# Antibody Fv design against a single-stranded DNA-binding protein

The target is the single-stranded DNA-binding protein from an Elusimicrobiota bacterium.

Target sequence: MVVQSYDENKVVLSGRLVQDPVLKYTLSKTPVLRFTLAVNTFYKDKKETLYIPVVAYSELALEVSSLIKKGTRIRVEGRLVNRKIKFSNEEEHKLVEVVANKIEVFAK

Starting Fv, numbered sequentially along each chain: VH: QVQLVESGGGVVQPGRSLRLSCAASGFTEIVLSMHWVRQAPGKGLEWVAVIRIPDNVKYYADSVKGRFTISRDNSKNTLYLQMNSLRAEDTAVYYCARYVLKSPYTPTSRYIWGQGTMVTVSS VL: DIQMTQSPSTLSASVGDRVTITCRASQSVQYNLAWYQQKPGKAPKLLIYKADKLESGVPLRFSGSGSGTEFTLTISSLQPDDFATYYCQQSFSLYTFGQGTKVEIK

Co-folded model of the target and the binder:
Amino acid sequence: MVVQSYDENKVVLSGRLVQDPVLKYTLSKTPVLRFTLAVNTFYKDKKETLYIPVVAYSELALEVSSLIKKGTRIRVEGRLVNRKIKFSNEEEHKLVEVVANKIEVFAK
Amino acid sequence: QVQLVESGGGVVQPGRSLRLSCAASGFTEIVLSMHWVRQAPGKGLEWVAVIRIPDNVKYYADSVKGRFTISRDNSKNTLYLQMNSLRAEDTAVYYCARYVLKSPYTPTSRYIWGQGTMVTVSS
Amino acid sequence: DIQMTQSPSTLSASVGDRVTITCRASQSVQYNLAWYQQKPGKAPKLLIYKADKLESGVPLRFSGSGSGTEFTLTISSLQPDDFATYYCQQSFSLYTFGQGTKVEIK
């Protein structure tokens, strides 16, 4: 259906943290929580695992920083973004990550 | 049900000190941060200081940095603001606020505010 | 510092009017934007959090929208209880309030 005047960028994922999340602060004092999510799905009866970096900012980062650790299962809603990383040789790489706007923690 | 009650306000001369307290009761929610916010008479709201939980990191507005100290006493469930070298421009109603997590499954967060305590700095 | 600019500073309106207040951030605050109502002599009362989420007990005539740098508070049909001063607040990088918008009876 062709009714939208702009592109959509929304992702919903669930999975488990690969390692403990890292909480840091920007120079402007914004909390930044980074982790990698392992998302298991099946495609044509084969298991596929997606490893996707996730970043949460500000109050969301604070909300979940003490609630999630390696192995915690979560649901993330957010958007996909490119993140440029420069190496010491000035070579740039683009990585895809999720900027979270909502995180839900599964009971366990 | 959470209640926040500020105390310690009053009238003081410039250059003097005051210590504000904010007592919390009925608290069952996870606290993410604790704040002081002030409002000069007839003026808008101004954030003053924050202490972030659990890492205990503190930040201050430039207008009070070096003069005010935010602190807390978990055993008494009380937040403090030590105000030194008070100036006329520090005259305001001082509110404490808590940023709290309402739901462990679908995290929703909100600020809970006290009713304020008046600080007047004048000769 | 992220600066928050509200407009208008003062708004005269009648009961039943649709009221729109805007808030602009000097840089993106994502969805970390709250709206407060304050009446004289009272503490601020939270209306909207995370840009568009209605706080419990707040009438449905209040709504928020926006993300990034542009935000709007809307009162769909102004009621007598709604004459107050309204503040936006960002919480993305420390905390900054807008200057406030006083909504007055016409």
């Amino acid at each position: 259906m062709v009714v939208q005047s702009y592109d959509e960028n929304k992702v919903v994922l669930s999975g488990r943290l690969v390692q403990d999340p890292v909480l840091k602060y920007t120079l402007s004092k914004t909390p930044v929580l980074r982790f990698t999510l392992a998302v298991n799905t099946f495609y044509k009866d084969k298991k596929e695992t997606l490893y996707i970096p996730v970043v949460a900012y500000s109050e969301l980062a604070l909300e979940v920083s003490s609630l999630i650790k390696k192995g915690t299962r979560i649901r993330v809603e957010g958007r996909l973004v490119n993140r440029k990383i420069k190496f010491s040789n000035e070579e740039e790489h683009k990585l895809v990550e999720v900027v979270a706007n909502k995180i839900e923690v599964f009971a366990k | 049900q959470v209640q926040l009650v500020e105390s310690g306000g009053g009238v003081v001369q410039p250059g003097r000190s005051l210590r504000l307290s904010c007592a919390a009761s009925g608290f069952t929610e996870i606290v993410l941060s604790m704040h002081w916010v002030r409002q000069a008479p007839g003026k808008g709201l101004e954030w003053v200081a924050v202490i972030r939980i659990p890492d205990n990191v503190k930040y201050y507005a430039d207008s009070v940095k070096g003069r005010f100290t935010i602190s807390r006493d978990n055993s008494k469930n009380t937040l403090y603001l030590q105000m030194n070298s008070l100036r006329a421009e520090d005259t305001a109603v001082y509110y404490c606020a808590r940023y709290v997590l309402k739901s462990p499954y679908t995290p929703t967060s909100r600020y809970i505010w006290g009713q304020g305590t008046m600080v007047t700095v004048s000769s | 510092d992220i600066q928050m600019t509200q407009s208008p500073s003062t708004l005269s309106a009648s009961v039943g009017d649709r009221v729109t207040i805007t808030c602009r951030a000097s840089q993106s605050v994502q969805y970390n934007l709250a709206w407060y109502q304050q009446k004289p002599g009272k503490a601020p009362k939270l209306l909207i959090y995370k840009a568009d989420k209605l706080e419990s007990g707040v009438p449905l005539r209040f709504s928020g929208s926006g993300s990034g740098t542009e935000f709007t508070l809307t009162i769909s049909s102004l009621q007598p209880d709604d004459f107050a001063t309204y503040y936006c607040q960002q919480s993305f990088s420390l905390y900054t309030f807008g200057q406030g918008t006083k909504v007055e009876i016409k």

All structures and binding effects here are computed predictions, not measurements.

## CDR-H3 at target E59

The first mutant is VH Y99H. The starting design has no reliable pose, so the tyrosine's contacts are unknown. The mutant scores far above the start and becomes the baseline. VH H99 hydrogen-bonds to target E59, suggesting that the smaller ring places a donor where this carboxylate can reach it.

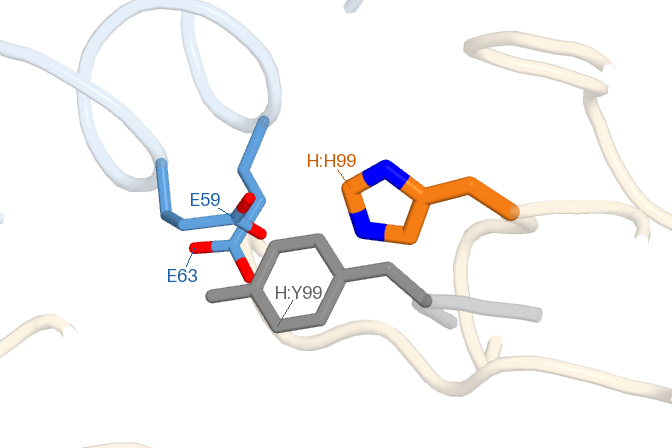
VH Y99H beside target E59 and E63, with the old side chain gray, the new one orange and target residues blue. Only one of the repeated predictions is pictured each time, with dashes for its possible hydrogen bonds; the text follows the consensus of the predictions, so the two can differ.

## The strands around target Y25 and K29

VL L94F replaces a CDR-L3 leucine that rests against target K29. The edit is predicted to be deleterious. Phenylalanine only grazes target S28 and K29, and VH H99 loses its hydrogen bond. The rigid ring may fit this spot less well than leucine.

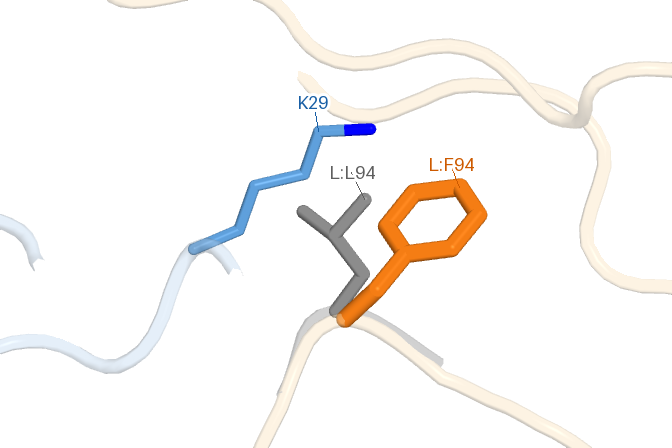
VL L94F beside target K29.

VH D55W changes a CDR-H2 aspartate that hydrogen-bonds to target Y25. This mutant scores below the baseline. Tryptophan lies against target L23, and VH Y105 reaches target A107, but these contacts apparently do not repay the hydrogen bonds lost at target Y25 and E59.

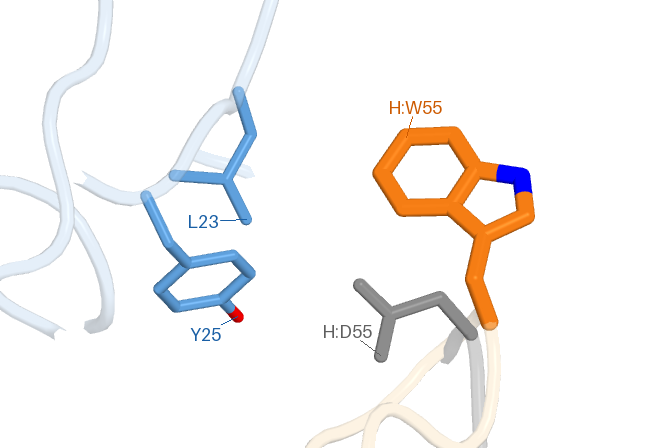
VH D55W with target L23 and Y25.

## The target helix and its flanks

VH L32T + VL N32Y alters a leucine touching target E63 and an asparagine bonded to the backbone of target E59. The mutant is predicted to bind far more weakly. No dependable pose remains, so contacts cannot show which edit is responsible.

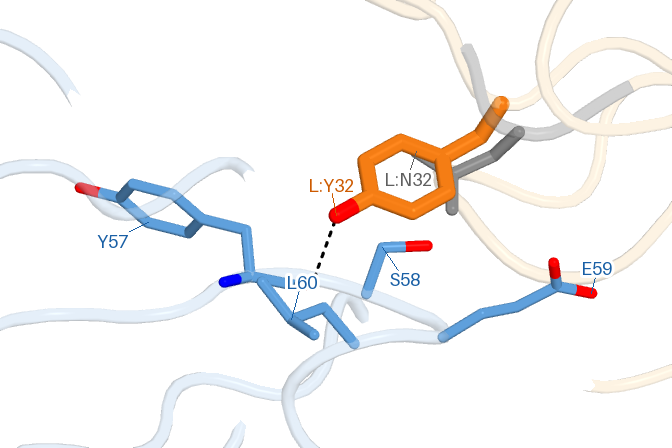
VL N32Y with target Y57, S58, E59 and L60.

VH Y105R replaces a CDR-H3 tyrosine that only brushes target L67 and V105. The edit is predicted to be neutral and is not kept. Its backbone bonds to that of target V105, and VH P104 meets target L67, perhaps offsetting the loss of the VH H99 bond to target E59.

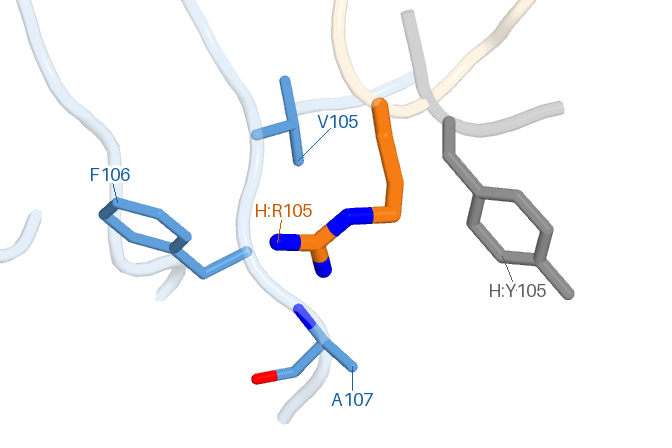
VH Y105R near target V105, F106 and A107, with the old binder laid onto the new pose.

VH L32P changes the CDR-H1 leucine lying against target E63. It scores about level with the baseline, which stays. Proline contacts target L62, and VH H99 switches its hydrogen bond from target E59 to E63, while VH S109 and VL N32 lose contacts. The gains and losses seem to cancel.

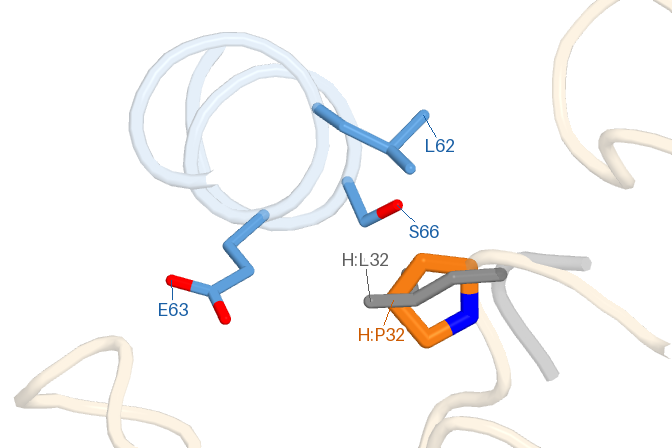
VH L32P with target L62, E63 and S66.

VL L94A shortens the leucine that leans on target K29. Weaker binding is predicted. Alanine scarcely reaches target S28 and K29, and VH H99 loses its bond, although VH Y105 gains a backbone bond. Since phenylalanine also scores lower, leucine's size and shape probably matter.

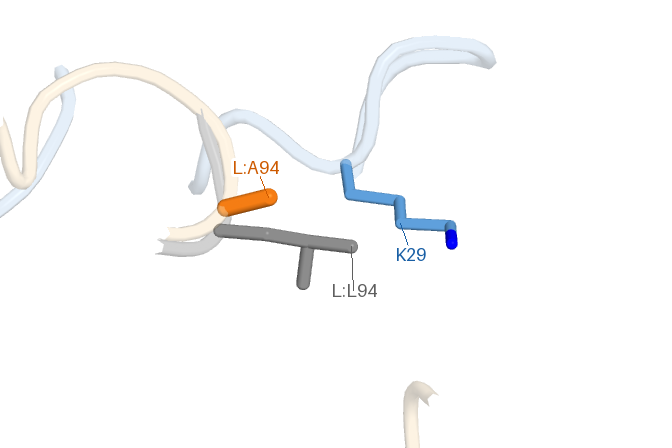
VL L94A beside target K29.

VH P107N replaces a CDR-H3 proline seated against target L67. The mutant scores below the baseline. Asparagine bonds to the backbone of target I103, while VH H99 touches target E59 without a hydrogen bond. A polar amide may be a poor match for this largely nonpolar patch.

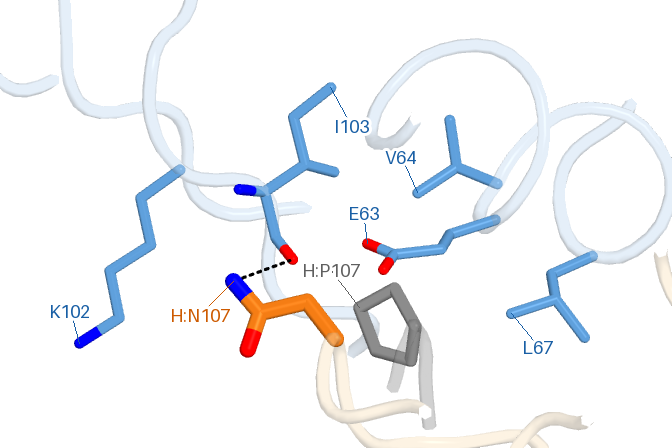
VH P107N among target E63, V64, L67 and I103.

VH H99Y + VL S91Q changes two residues that hydrogen-bond to target E59; the serine also bonds to target S58 through its backbone. The pair is predicted to be strongly deleterious, and the pose becomes uncertain. Reversing the beneficial histidine edit is a likely cause, but the glutamine's share is unknown.

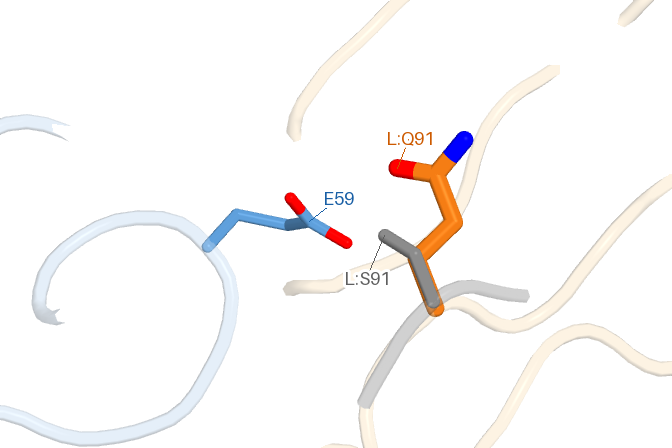
VL S91Q beside target E59.

VH I30L + VH L32D replaces an isoleucine that skims target S66 and the leucine on target E63. This mutant scores far below the baseline and has no trustworthy pose. Aspartate could be repelled by target E63, though neither edit is tested alone.

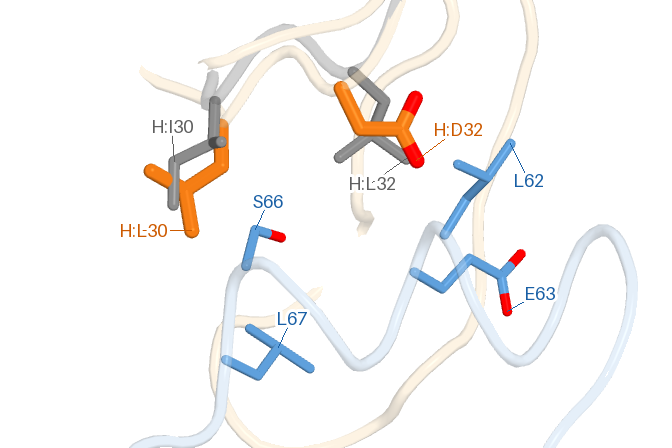
VH I30L + VH L32D with target L62, E63, S66 and L67.

VH P107F puts an aromatic ring in place of the proline on target L67. The mutant is predicted to bind more weakly. Phenylalanine spreads over target E63, V64, L67, I103 and V105, but VH L101 leaves target L67, and VH H99 and VL N32 lose their bonds to target E59. Its bulk may displace its neighbors.

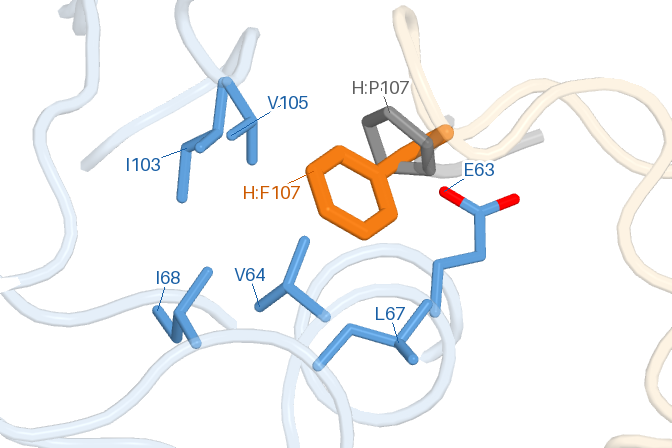
VH P107F among target E63, V64, L67, I103 and V105.

VH T106S + VL S91K changes a threonine in slight contact with target L67 and the serine bonded to target S58 and E59. The pair is predicted to be beneficial, and both edits enter the baseline. VH S106 remains peripheral, while VL K91 and VH Y111 pack against target E59 and VL N32 loses its bond. A positive charge near that glutamate plausibly helps, but the two effects cannot be separated.

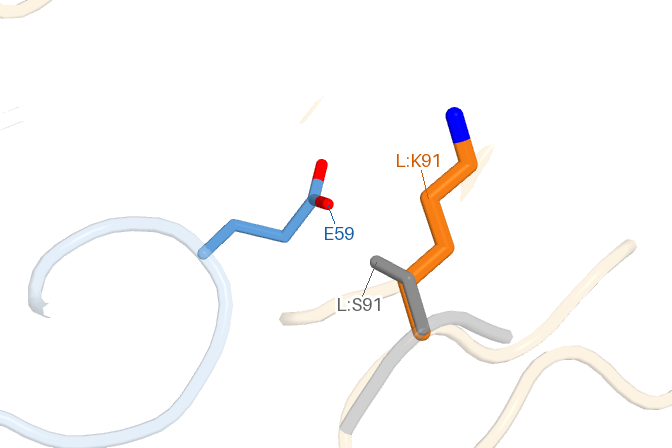
VL S91K beside target E59.

VH P107I replaces the proline, which now touches target V64 and L67. It scores below the baseline. Isoleucine contacts target E63, V64, I103 and V105 but misses L67, and the VH S109 backbone loses its bond to target E63. The larger side chain may shift the loop.

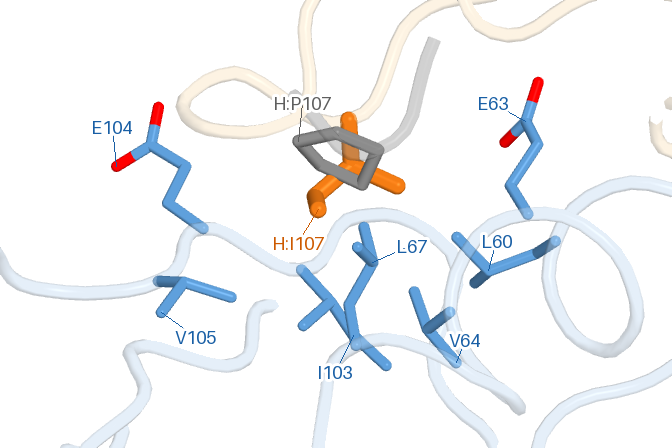
VH P107I among target E63, V64, L67, I103 and V105.

## CDR-H2 at target Y25 and P31

VH R52Y replaces an arginine lying against target Y25 and P31. The mutant is predicted to bind more tightly and becomes the baseline. Tyrosine keeps both contacts and adds target L62, while VH D55, VH V57 and VH Y59 close around target Y25. An aromatic ring probably suits this hydrophobic surface better than a charged group.

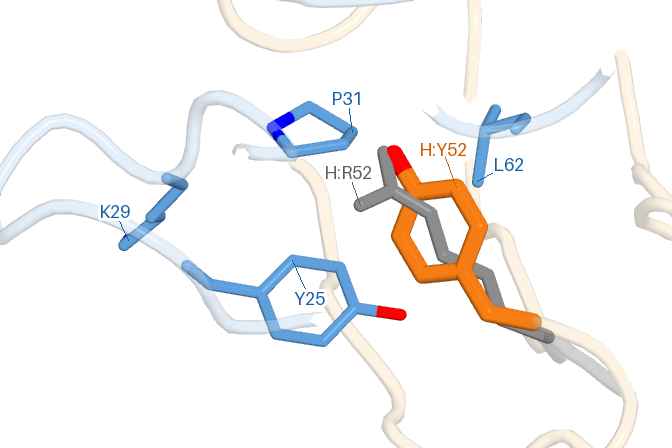
VH R52Y with target Y25, K29, P31 and L62.

## The helix face from target E59 to L67

VH L32V + VH T108N changes the leucine on target L62 and E63 and a threonine that grazes target E63. The pair is predicted to be neutral and is not carried forward. Valine keeps both contacts, while asparagine has no stable partner. A new VH H99 bond to target E63 may balance contacts lost by VH P107 and VH S109.

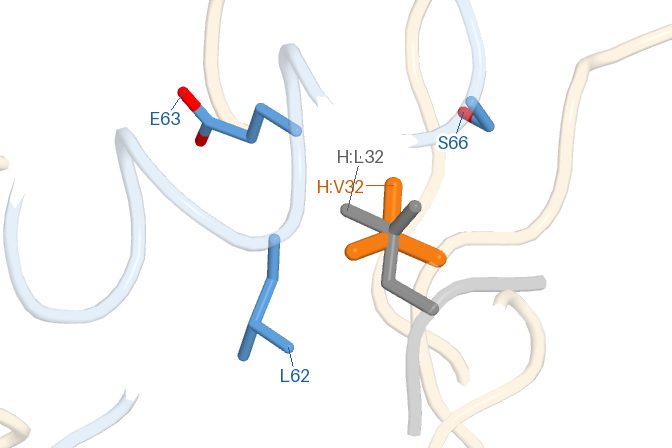
VH L32V with target L62, E63 and S66.

VH S109R replaces a serine that bonds to target E63 through both backbone and side chain. The edit is predicted to be deleterious. Arginine forms a salt bridge with that glutamate, but the serine's bonds disappear and VH P107 leaves target E63 and L67. The long side chain probably disrupts a close fit.

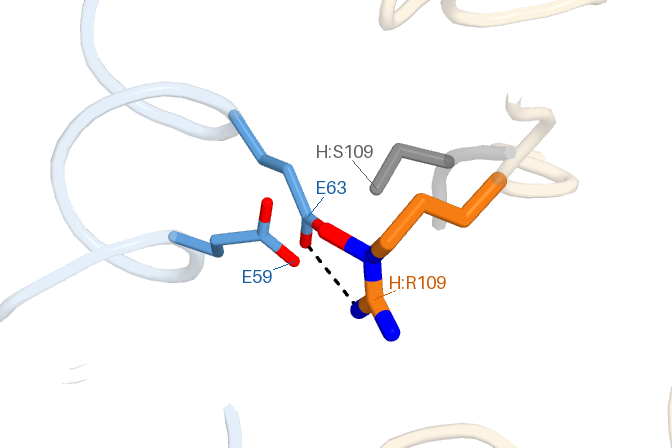
VH S109R with target E59 and E63.

VH P107V swaps out the proline, here against target E63, V64 and L67. The mutant scores about the same as the baseline, so proline stays. Valine touches target E63, V64 and I103, VH P104 takes over target L67, and VH Y105 gains a backbone bond, while VH H99 loses its bond. Valine may be compact enough to fit where isoleucine and phenylalanine are costly.

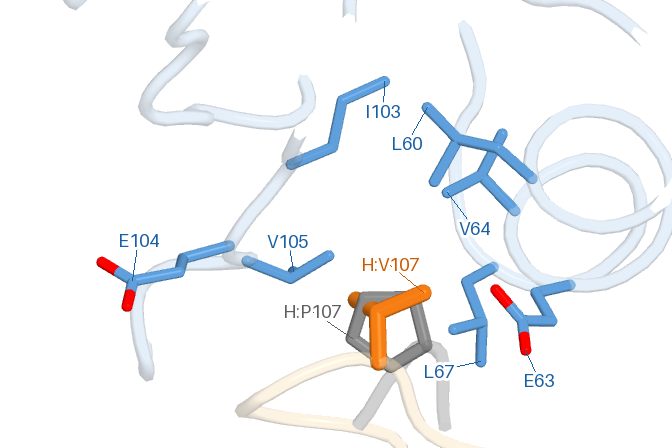
VH P107V among target E63, V64, L67 and I103.

VH Y111H + VL L94V changes a tyrosine hydrogen-bonded to target E59 and the leucine on target K29. The mutant is predicted to bind more weakly. VH H111 hardly reaches target E59, and VH H99 and VL F92 lose hydrogen bonds. Valine still touches target K29, which gains a salt bridge with VL D1. The losses at target E59 may explain the result, though either edit could contribute.

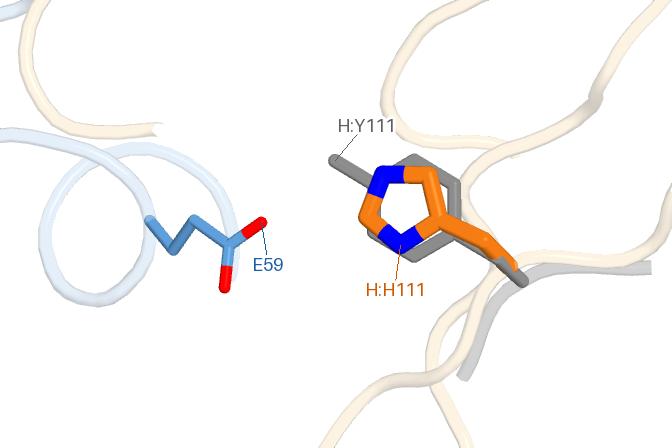
VH Y111H beside target E59.

## The whole interface

The best design carries VH R52Y + VH Y99H + VH T106S + VL S91K. It scores far above the start and has a confidently predicted interface.

Final Fv: VH: QVQLVESGGGVVQPGRSLRLSCAASGFTEIVLSMHWVRQAPGKGLEWVAVIYIPDNVKYYADSVKGRFTISRDNSKNTLYLQMNSLRAEDTAVYYCARHVLKSPYSPTSRYIWGQGTMVTVSS VL: DIQMTQSPSTLSASVGDRVTITCRASQSVQYNLAWYQQKPGKAPKLLIYKADKLESGVPLRFSGSGSGTEFTLTISSLQPDDFATYYCQQKFSLYTFGQGTKVEIK

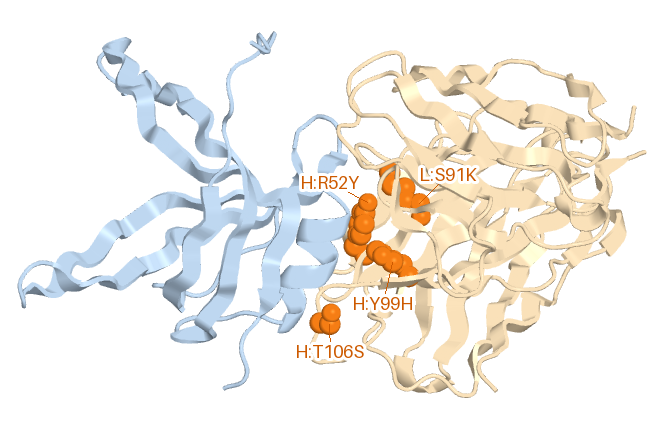
The final complex, with the target pale blue, the binder pale orange and side chains that differ from the start as orange spheres.

The predictions favor hydrogen-bond donors and well-placed positive charges around the two contacted helix glutamates. Target E59 takes hydrogen bonds from VH H99 and VH Y111 and, in the final model, a salt bridge from VL K91. Target E63 pairs with the small VH S109 and with VL K50. The VH H99 bond to target E59 often disappears in lower-scoring mutants, but also in some neutral ones, so it does not decide outcomes alone.

Around this polar center, the models prefer tyrosine at VH 52, aspartate over tryptophan at VH 55, and leucine at VL 94 against target K29. Nonpolar residues of modest size suit the helix: leucine, proline or valine at VH 32, and proline or valine at VH 107. VL F92 adds backbone bonds to target T30 and S58.

The predictions argue against larger or polar residues at VH 107, arginine at VH 109 and resizing VL 94. Polar residues at VH 32 are also suspect, although they appear only in paired edits. A wider contact patch or a new salt bridge can lower predicted affinity when it costs neighboring residues their fit.